Client: Which surface of the target does this antibody Fv cover? The target is subunit F of a bacterial V-type ATP synthase.

Target sequence: MSMSKIAMIGDYESSIGFKAVGIDTYVPKDREEAKEIISSLVKGGYGIVFVTEEIADSLGEVVDQINRESRCTVLIIPSVRGSKGLGIEKIRKSVEKAVGIDIFKTS

Starting design: VH: QVQLQQPGAELVKPGASVKLSCKASGYTFDDYRIHWVKQRPGRGLEWIGRISAILSSTAYNEKFKSKATLQVDKPSSTAYMQLSSLTSEDSAVYYCARTLILKSYNLDYWGQGTTLTVSS VL: QAVVTQESALTTSPGETVTLTCRSSTGAVTERHGPNWVQEKPDHLFTGLIGGTSNRLPGVPARFSGSLIGDKAALTITGGQTEDEAIYFCALAYGSDWVFGGGTKLTVL

Backbone model:
Amino acid sequence: MSMSKIAMIGDYESSIGFKAVGIDTYVPKDREEAKEIISSLVKGGYGIVFVTEEIADSLGEVVDQINRESRCTVLIIPSVRGSKGLGIEKIRKSVEKAVGIDIFKTS
Amino acid sequence: QVQLQQPGAELVKPGASVKLSCKASGYTFDDYRIHWVKQRPGRGLEWIGRISAILSSTAYNEKFKSKATLQVDKPSSTAYMQLSSLTSEDSAVYYCARTLILKSYNLDYWGQGTTLTVSS
Amino acid sequence: QAVVTQESALTTSPGETVTLTCRSSTGAVTERHGPNWVQEKPDHLFTGLIGGTSNRLPGVPARFSGSLIGDKAALTITGGQTEDEAIYFCALAYGSDWVFGGGTKLTVL
């Protein structure tokens, strides 16, 4: 298996830090768009998808289903609005913890 | 080759319904949304709505919510738009176009359009 | 209720550079509007040129480029050709909705 792709789904403000470090980011307008995006990411062979808590709540059982039934791992993270914000360093630490390596070079 | 094939013309009577087709080929249908666009002479282009092939989920321009119904048939890679309660205002050329779900800002390929004429 | 506004007509000559613009009634045009440029030639032949502000679509000649200039989206044709005579529509996304401009008739003399 080649290197797995990584994506993030969340609100615009929460996505800025992920986009800045080169992660594919998606900002759905509603629940149906969030379902379309995550379904397409799983089909596309993405290995890790970060979702904000708000997106995970709107997806409901879909997150758990993907984690049980596919090779894609969906990881829930706080949004910049929900947990007093994410700094880039918090994002880096969350990703390092989730994947076990620093995929963000010396930036 | 990516193609979106539409019938050239449809002639229908006022009050009827019509189902316009857009057959996709040359790409993975489930990865895309199909958009529908109305063109009347001198009136420019109006976006009607779109449907994702993967989930059949729709979004409509509010102006067209009671007029248009979008559907897909995955086995035939075909999108459909049904227009109901037809009037002369529905006479137009109708196009389908696609966007990739994961890169939704690219209306890259267009059908050649179906000319709908609503005439008594 | 957004309105997308384009020049109604522009004239250019072969070899000249011309820029078409696309304005939003809601404020500055940004990458989030995903500006698209579509060319209409006779017999309702529509061809996508530019998507996502500046992404040249497959098969589109390099003389077509897209950008944001000030508060507007722009299509620049560098070294225009006689076959570039067409109507050019811009489209902006507002959430899931798309709104088209009125189109710019480009005449190449």

Consultant: Mainly a helical face running from Glu33 to Lys43, along with nearby Tyr26 and Tyr12. Binder residues are labelled heavy or light, unlabelled residues are the target's, and numbering is sequential along each chain. No binder here has been made or tested, so every structure and binding effect is a prediction.

Client: The first round pairs heavy R33Q with heavy S52A. What happens?

Consultant: Heavy Arg33, in CDR-H1, forms salt bridges with target Glu33 and Glu36, while heavy Ser52, in CDR-H2, hydrogen-bonds to Glu36. Predicted binding is much weaker, and no reliable pose emerges. Glutamine cannot replace arginine's charge, which may matter on this acidic patch, but the mutations are not separated. We keep the starting design.

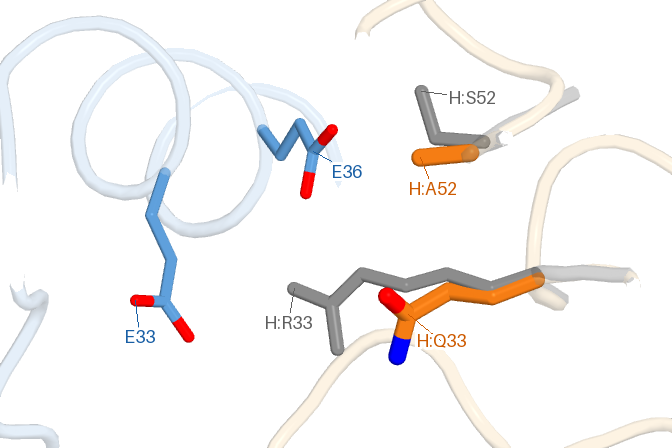
Heavy R33Q and S52A are overlaid on the earlier pose near Glu33 and Glu36, with old side chains gray, new ones orange and target residues blue. Each close-up shows one of several predicted models, with close polar atoms joined by dashes; the text goes by what most predictions agree on, which may be fewer bonds.

Client: What about heavy R50L with heavy I101A?

Consultant: Both old residues meet target Glu36, heavy Arg50 through a salt bridge and heavy Ile101, in CDR-H3, through packing. The pair is predicted to weaken binding greatly, leaving the placement uncertain. Removing a countercharge and nonpolar bulk together probably leaves that glutamate poorly accommodated.

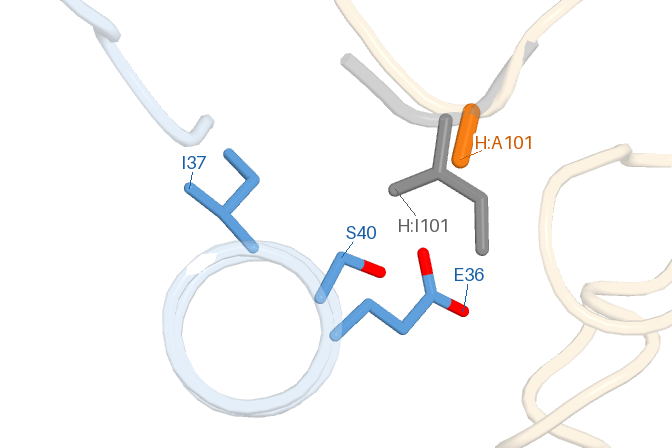
Heavy I101A is overlaid on the earlier pose beside Glu36, Ile37 and Ser40.

Client: And heavy T28S with heavy D30N?

Consultant: In CDR-H1, heavy Thr28 grazes target Lys43 and heavy Asp30 rests against it. Predicted affinity is lower. Heavy Ser28 gains a hydrogen bond to the lysine while heavy Asn30 makes only slight contact, an exchange that does not clearly explain the decline.

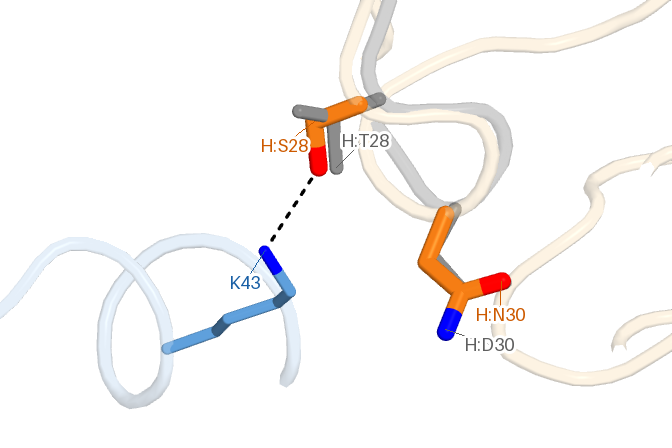
Heavy T28S and D30N are shown with Lys43.

Client: How do heavy R33T and heavy L55Y fare?

Consultant: Heavy Arg33 pairs with the two target glutamates, and heavy Leu55, in CDR-H2, lies against Lys35 and Glu36. The combination is predicted to be very damaging, with no dependable pose. Lost charge is again a suspect, although the larger tyrosine could also crowd the helix.

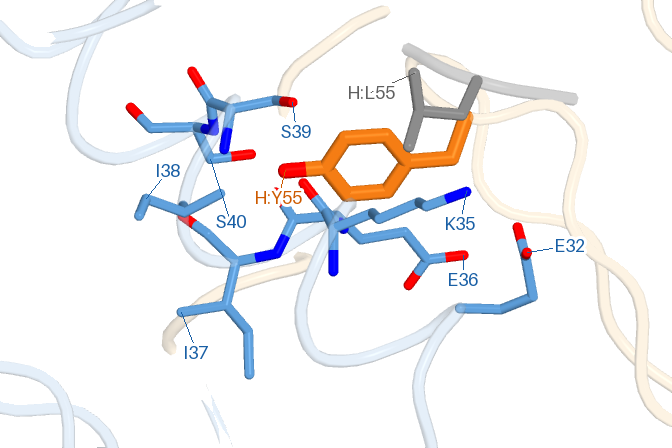
Heavy L55Y is overlaid on the earlier pose near Lys35, Glu36 and Ser39.

Client: Suppose two isoleucines shrink, with heavy I54V and heavy I101V?

Consultant: Heavy Ile54 sits against target Ser39, and heavy Ile101 against Glu36. Here predicted binding is weaker. Heavy Val101 packs against Glu36 and Ser40, but heavy Val54 only skims the helix, and heavy Leu102 loses contact with Ile37. The shorter side chains seem to loosen the fit.

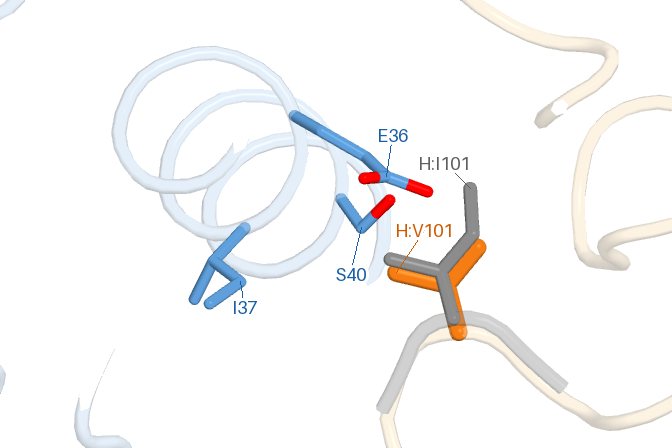
Heavy I101V is shown with Glu36, Ile37 and Ser40.

Client: What do heavy D30V and heavy I54Y do?

Consultant: Heavy Asp30 contacts target Lys43, and heavy Ile54 contacts Ser39. Predicted affinity is far lower, and the binder has no trustworthy placement. A tyrosine ring may be too bulky this close to the helix, though the valine could contribute.

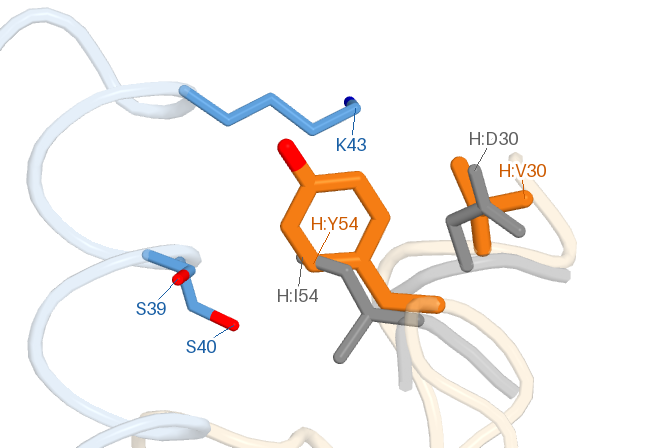
Heavy I54Y and D30V are shown with Ser39, Ser40 and Lys43.

Client: How about heavy T28D with heavy S57K?

Consultant: Heavy Thr28 brushes target Lys43, while heavy Ser57, in CDR-H2, hydrogen-bonds to Glu36. These mutations are predicted to weaken binding severely, and no convincing pose remains. Both charges look complementary on paper, but a long lysine may not fit where a small hydroxyl serves.

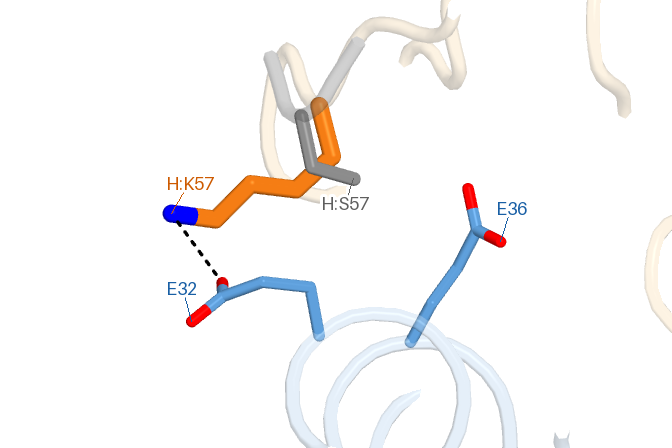
Heavy S57K is shown with Glu32 and Glu36.

Client: What comes of heavy S52A with heavy L107F?

Consultant: Heavy Ser52 packs against and hydrogen-bonds to target Glu36; heavy Leu107, in CDR-H3, has no steady target contact. Predicted binding is stronger, and both mutations enter the working design. Heavy Ala52 keeps the packing without the hydrogen bond, and heavy Ile101 now reaches Ile37. Heavy Phe107 stays off the target, so any effect it has is presumably through loop shape. This also points to the arginine loss as the likelier culprit in the first round.

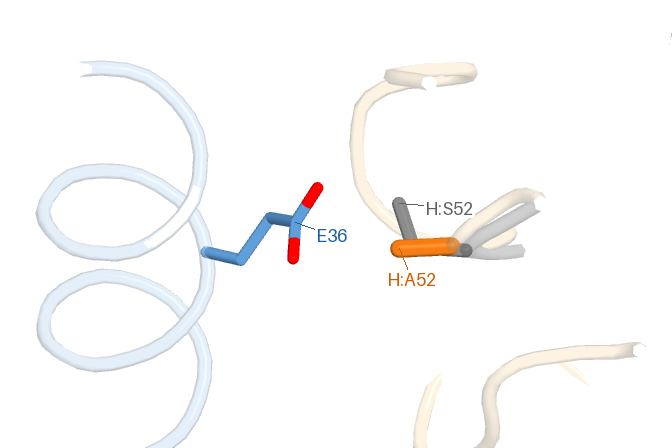
Heavy S52A is shown with Glu36.

Client: What if heavy A52S restores the serine, alongside light G95Q?

Consultant: Heavy Ala52 rests on target Glu36, and light Gly95, in CDR-L3, grazes Lys29. Against the working design, predicted affinity is much lower. The serine regains its hydrogen bond and heavy Arg33 gains a salt bridge to Glu33, but heavy Ser57 loses packing against Glu36, and light Gln95 hardly meets Lys29. These contacts do not explain so large a drop; the light loop may need glycine's flexibility.

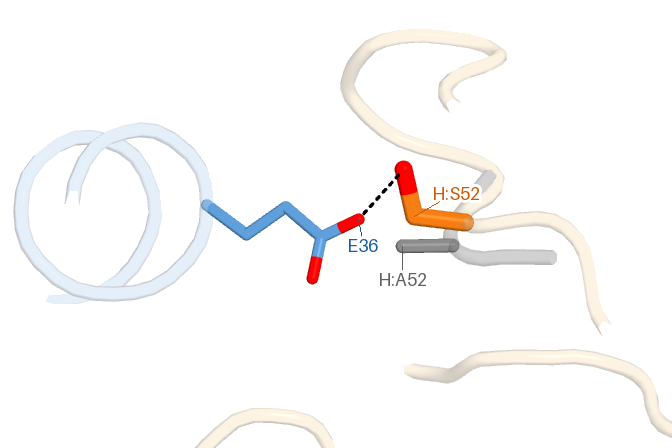
Heavy A52S is shown with Glu36.

Client: And heavy L100A with light G34D?

Consultant: Neither heavy Leu100, in CDR-H3, nor light Gly34, in CDR-L1, touches the target consistently. The pair is predicted to be advantageous and joins the working design. Light Asp34 forms a salt bridge with target Lys29. Heavy Tyr105 now hydrogen-bonds to Glu33, and both it and heavy Arg33 pack against that glutamate. The new charge pair is a plausible cause, though heavy Ala100, still off the target, may help its loop settle.

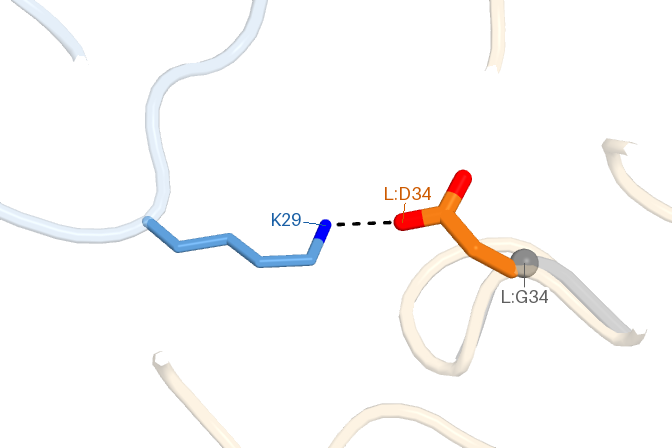
Light G34D is shown near Lys29, with the old binder overlaid on the new pose.

Client: Where do heavy A52R and heavy Y105D take us?

Consultant: Heavy Ala52 lies against target Glu36. Heavy Tyr105 packs against Lys29 and Glu33 and hydrogen-bonds to the latter. Predicted binding is far weaker, without a credible pose. Arginine probably overfills a small space, while aspartate removes the ring and could repel Glu33.

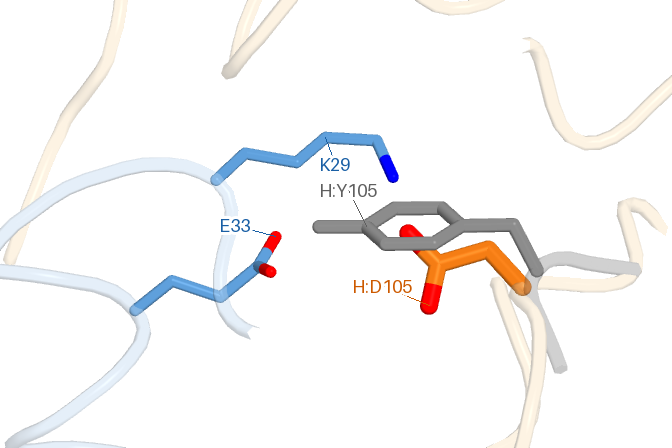
Heavy Y105D is overlaid on the earlier pose beside Lys29 and Glu33.

Client: What about heavy D31I with heavy L102M?

Consultant: Heavy Asp31 forms a salt bridge with target Lys43. Heavy Leu102 nestles among Tyr26, Ile37, Ser40 and Leu41, its backbone hydrogen-bonded to Tyr26. This round is predicted to be highly damaging. Heavy Ile31 packs against Ser40 and Lys43, with heavy Asp30 taking over the salt bridge. Heavy Met102 keeps the backbone bond but trades packing against Tyr26 and Ile37 for Gly44 and Tyr46, and heavy Tyr105 loses its packing. Branched leucine may fill this nonpolar patch better, though either mutation could be responsible.

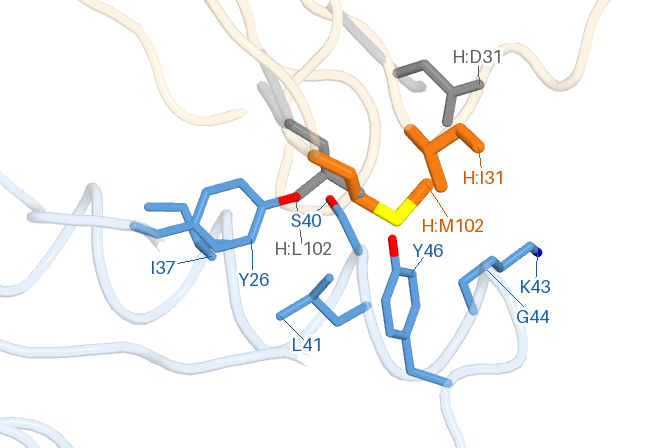
Heavy L102M and D31I are shown with Tyr26, Ile37, Leu41, Lys43 and Tyr46.

Client: How do heavy D30K and light A93T compare?

Consultant: Heavy Asp30 now only brushes target Ser40 and Lys43, while light Ala93, in CDR-L3, packs against Lys29. The mutations are predicted to be tolerated, with affinity about unchanged, and are not kept. Heavy Lys30 lies against Lys43, and light Thr93 adds a hydrogen bond to Lys29. Heavy position 30 may be peripheral enough to accept a charge reversal, or the two effects may cancel.

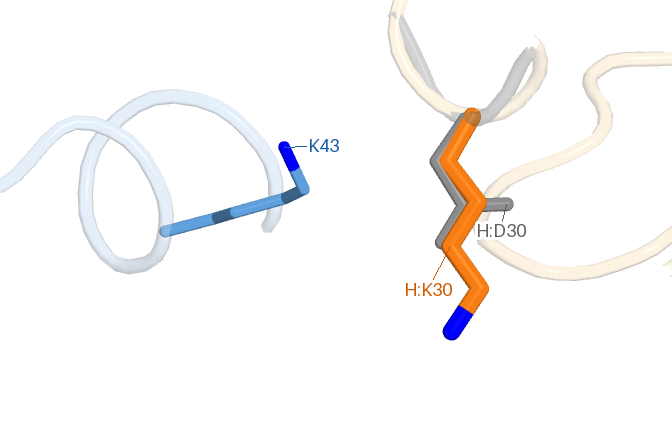
Heavy D30K is shown with Lys43.

Client: And heavy Y105H with light D34Q?

Consultant: Heavy Tyr105 spans target Lys29 and Glu33, and light Asp34 pairs with the charge of Lys29. Predicted affinity is lower. Heavy His105 keeps the hydrogen bond to Glu33 but not the packing, and light Gln34 scarcely reaches Lys29. Both loosen the hold on that lysine, which likely accounts for the decline.

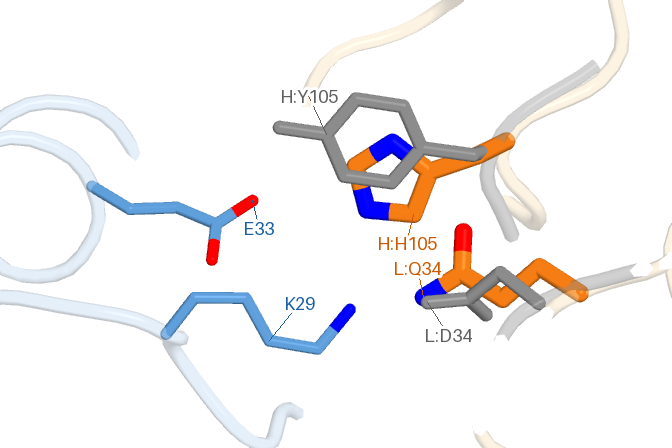
Heavy Y105H and light D34Q are shown with Lys29 and Glu33.

Client: What happens with heavy R33N and light R32K?

Consultant: Heavy Arg33 packs against target Glu33 and forms a salt bridge with Glu36; light Arg32, in CDR-L1, now pairs with Glu13. The change is predicted to weaken binding sharply, and the pose is unresolved. The light mutation preserves charge, so suspicion falls on heavy Arg33, whose neutral replacements all accompany large predicted losses, though never alone.

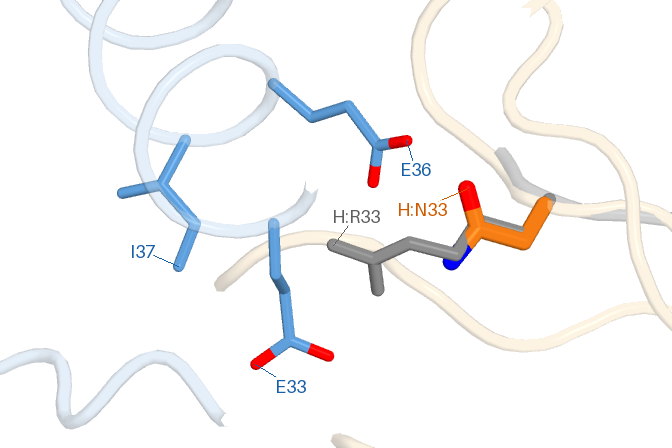
Heavy R33N is overlaid on the earlier pose near Glu33, Glu36 and Ile37.

Client: What about heavy I54K with light G95A?

Consultant: Heavy Ile54 covers target Ser39 and Ser40, and light Gly95 lightly contacts Lys29. Predicted binding is much weaker, with no reliable placement. Lysine would put a charge at a packing site not far from target Lys43, and alanine might constrain the light loop.

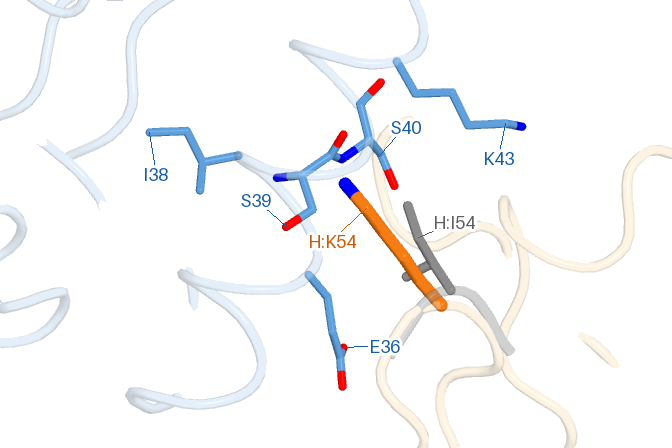
Heavy I54K is overlaid on the earlier pose near Ser39, Ser40 and Lys43.

Client: And heavy I54K with heavy K103I?

Consultant: Heavy Ile54 covers the same serines, while heavy Lys103, in CDR-H3, grazes target Tyr26. Predicted affinity is far lower, again without a dependable pose. The shared lysine at heavy position 54 is the simplest explanation for both rounds, although neither isolates it.

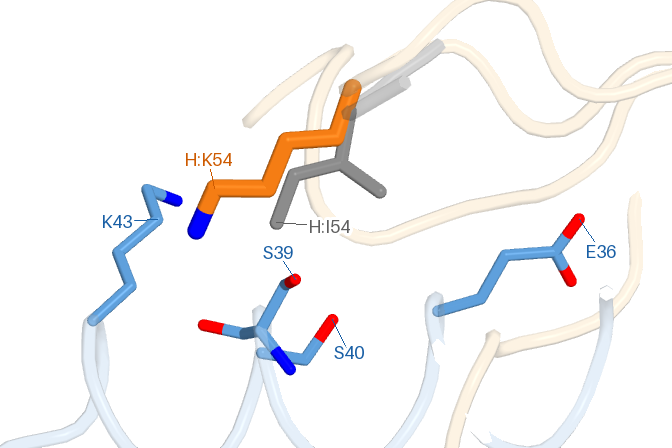
Heavy I54K is overlaid on the earlier pose beside Glu36, Ser39, Ser40 and Lys43.

Client: Which design comes out best overall?

Consultant: The working design carrying heavy S52A, L100A and L107F with light G34D. Its predicted binding is much stronger than the starting design's, and its modelled interface is confident.

Final design: VH: QVQLQQPGAELVKPGASVKLSCKASGYTFDDYRIHWVKQRPGRGLEWIGRIAAILSSTAYNEKFKSKATLQVDKPSSTAYMQLSSLTSEDSAVYYCARTAILKSYNFDYWGQGTTLTVSS VL: QAVVTQESALTTSPGETVTLTCRSSTGAVTERHDPNWVQEKPDHLFTGLIGGTSNRLPGVPARFSGSLIGDKAALTITGGQTEDEAIYFCALAYGSDWVFGGGTKLTVL

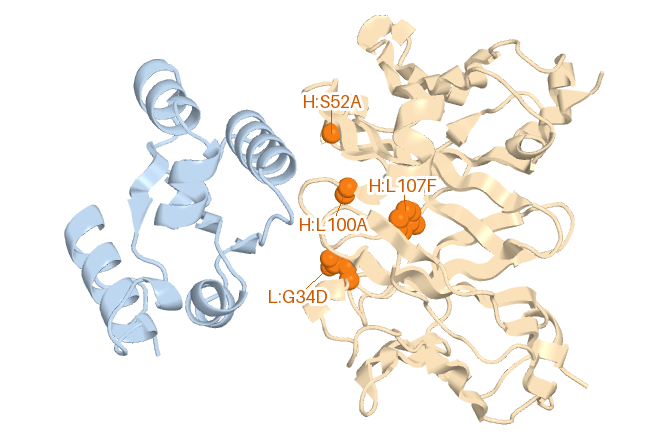
The whole final complex is shown with the target pale blue, the binder pale orange and side chains that differ from the start as orange spheres.

Client: So what does this target want from a binder?

Consultant: The predictions favor surrounding target Glu36 with positive charge from heavy Arg33 and Arg50, a small hydroxyl from heavy Ser57, and packing from heavy Ala52, Leu55 and Ile101. They favor branched nonpolar side chains along the helix: heavy Ile54 over Ser39 and Ser40, and heavy Leu102 among Tyr26, Ile37 and Leu41. Around the edges, they favor aspartates facing lysines, heavy Asp31 at Lys43 and light Asp34 at Lys29, with heavy Tyr105 spanning Lys29 and Glu33 and light Arg32 meeting Glu13.

Because mutations come in pairs, individual preferences remain inferences. Still, the predictions argue against neutralizing the heavy arginines, putting long side chains at heavy positions 52 and 57, or replacing heavy Ile54 or light Gly95. An added hydrogen bond is no assurance of stronger predicted binding, and close packing with matched charges appears to matter more.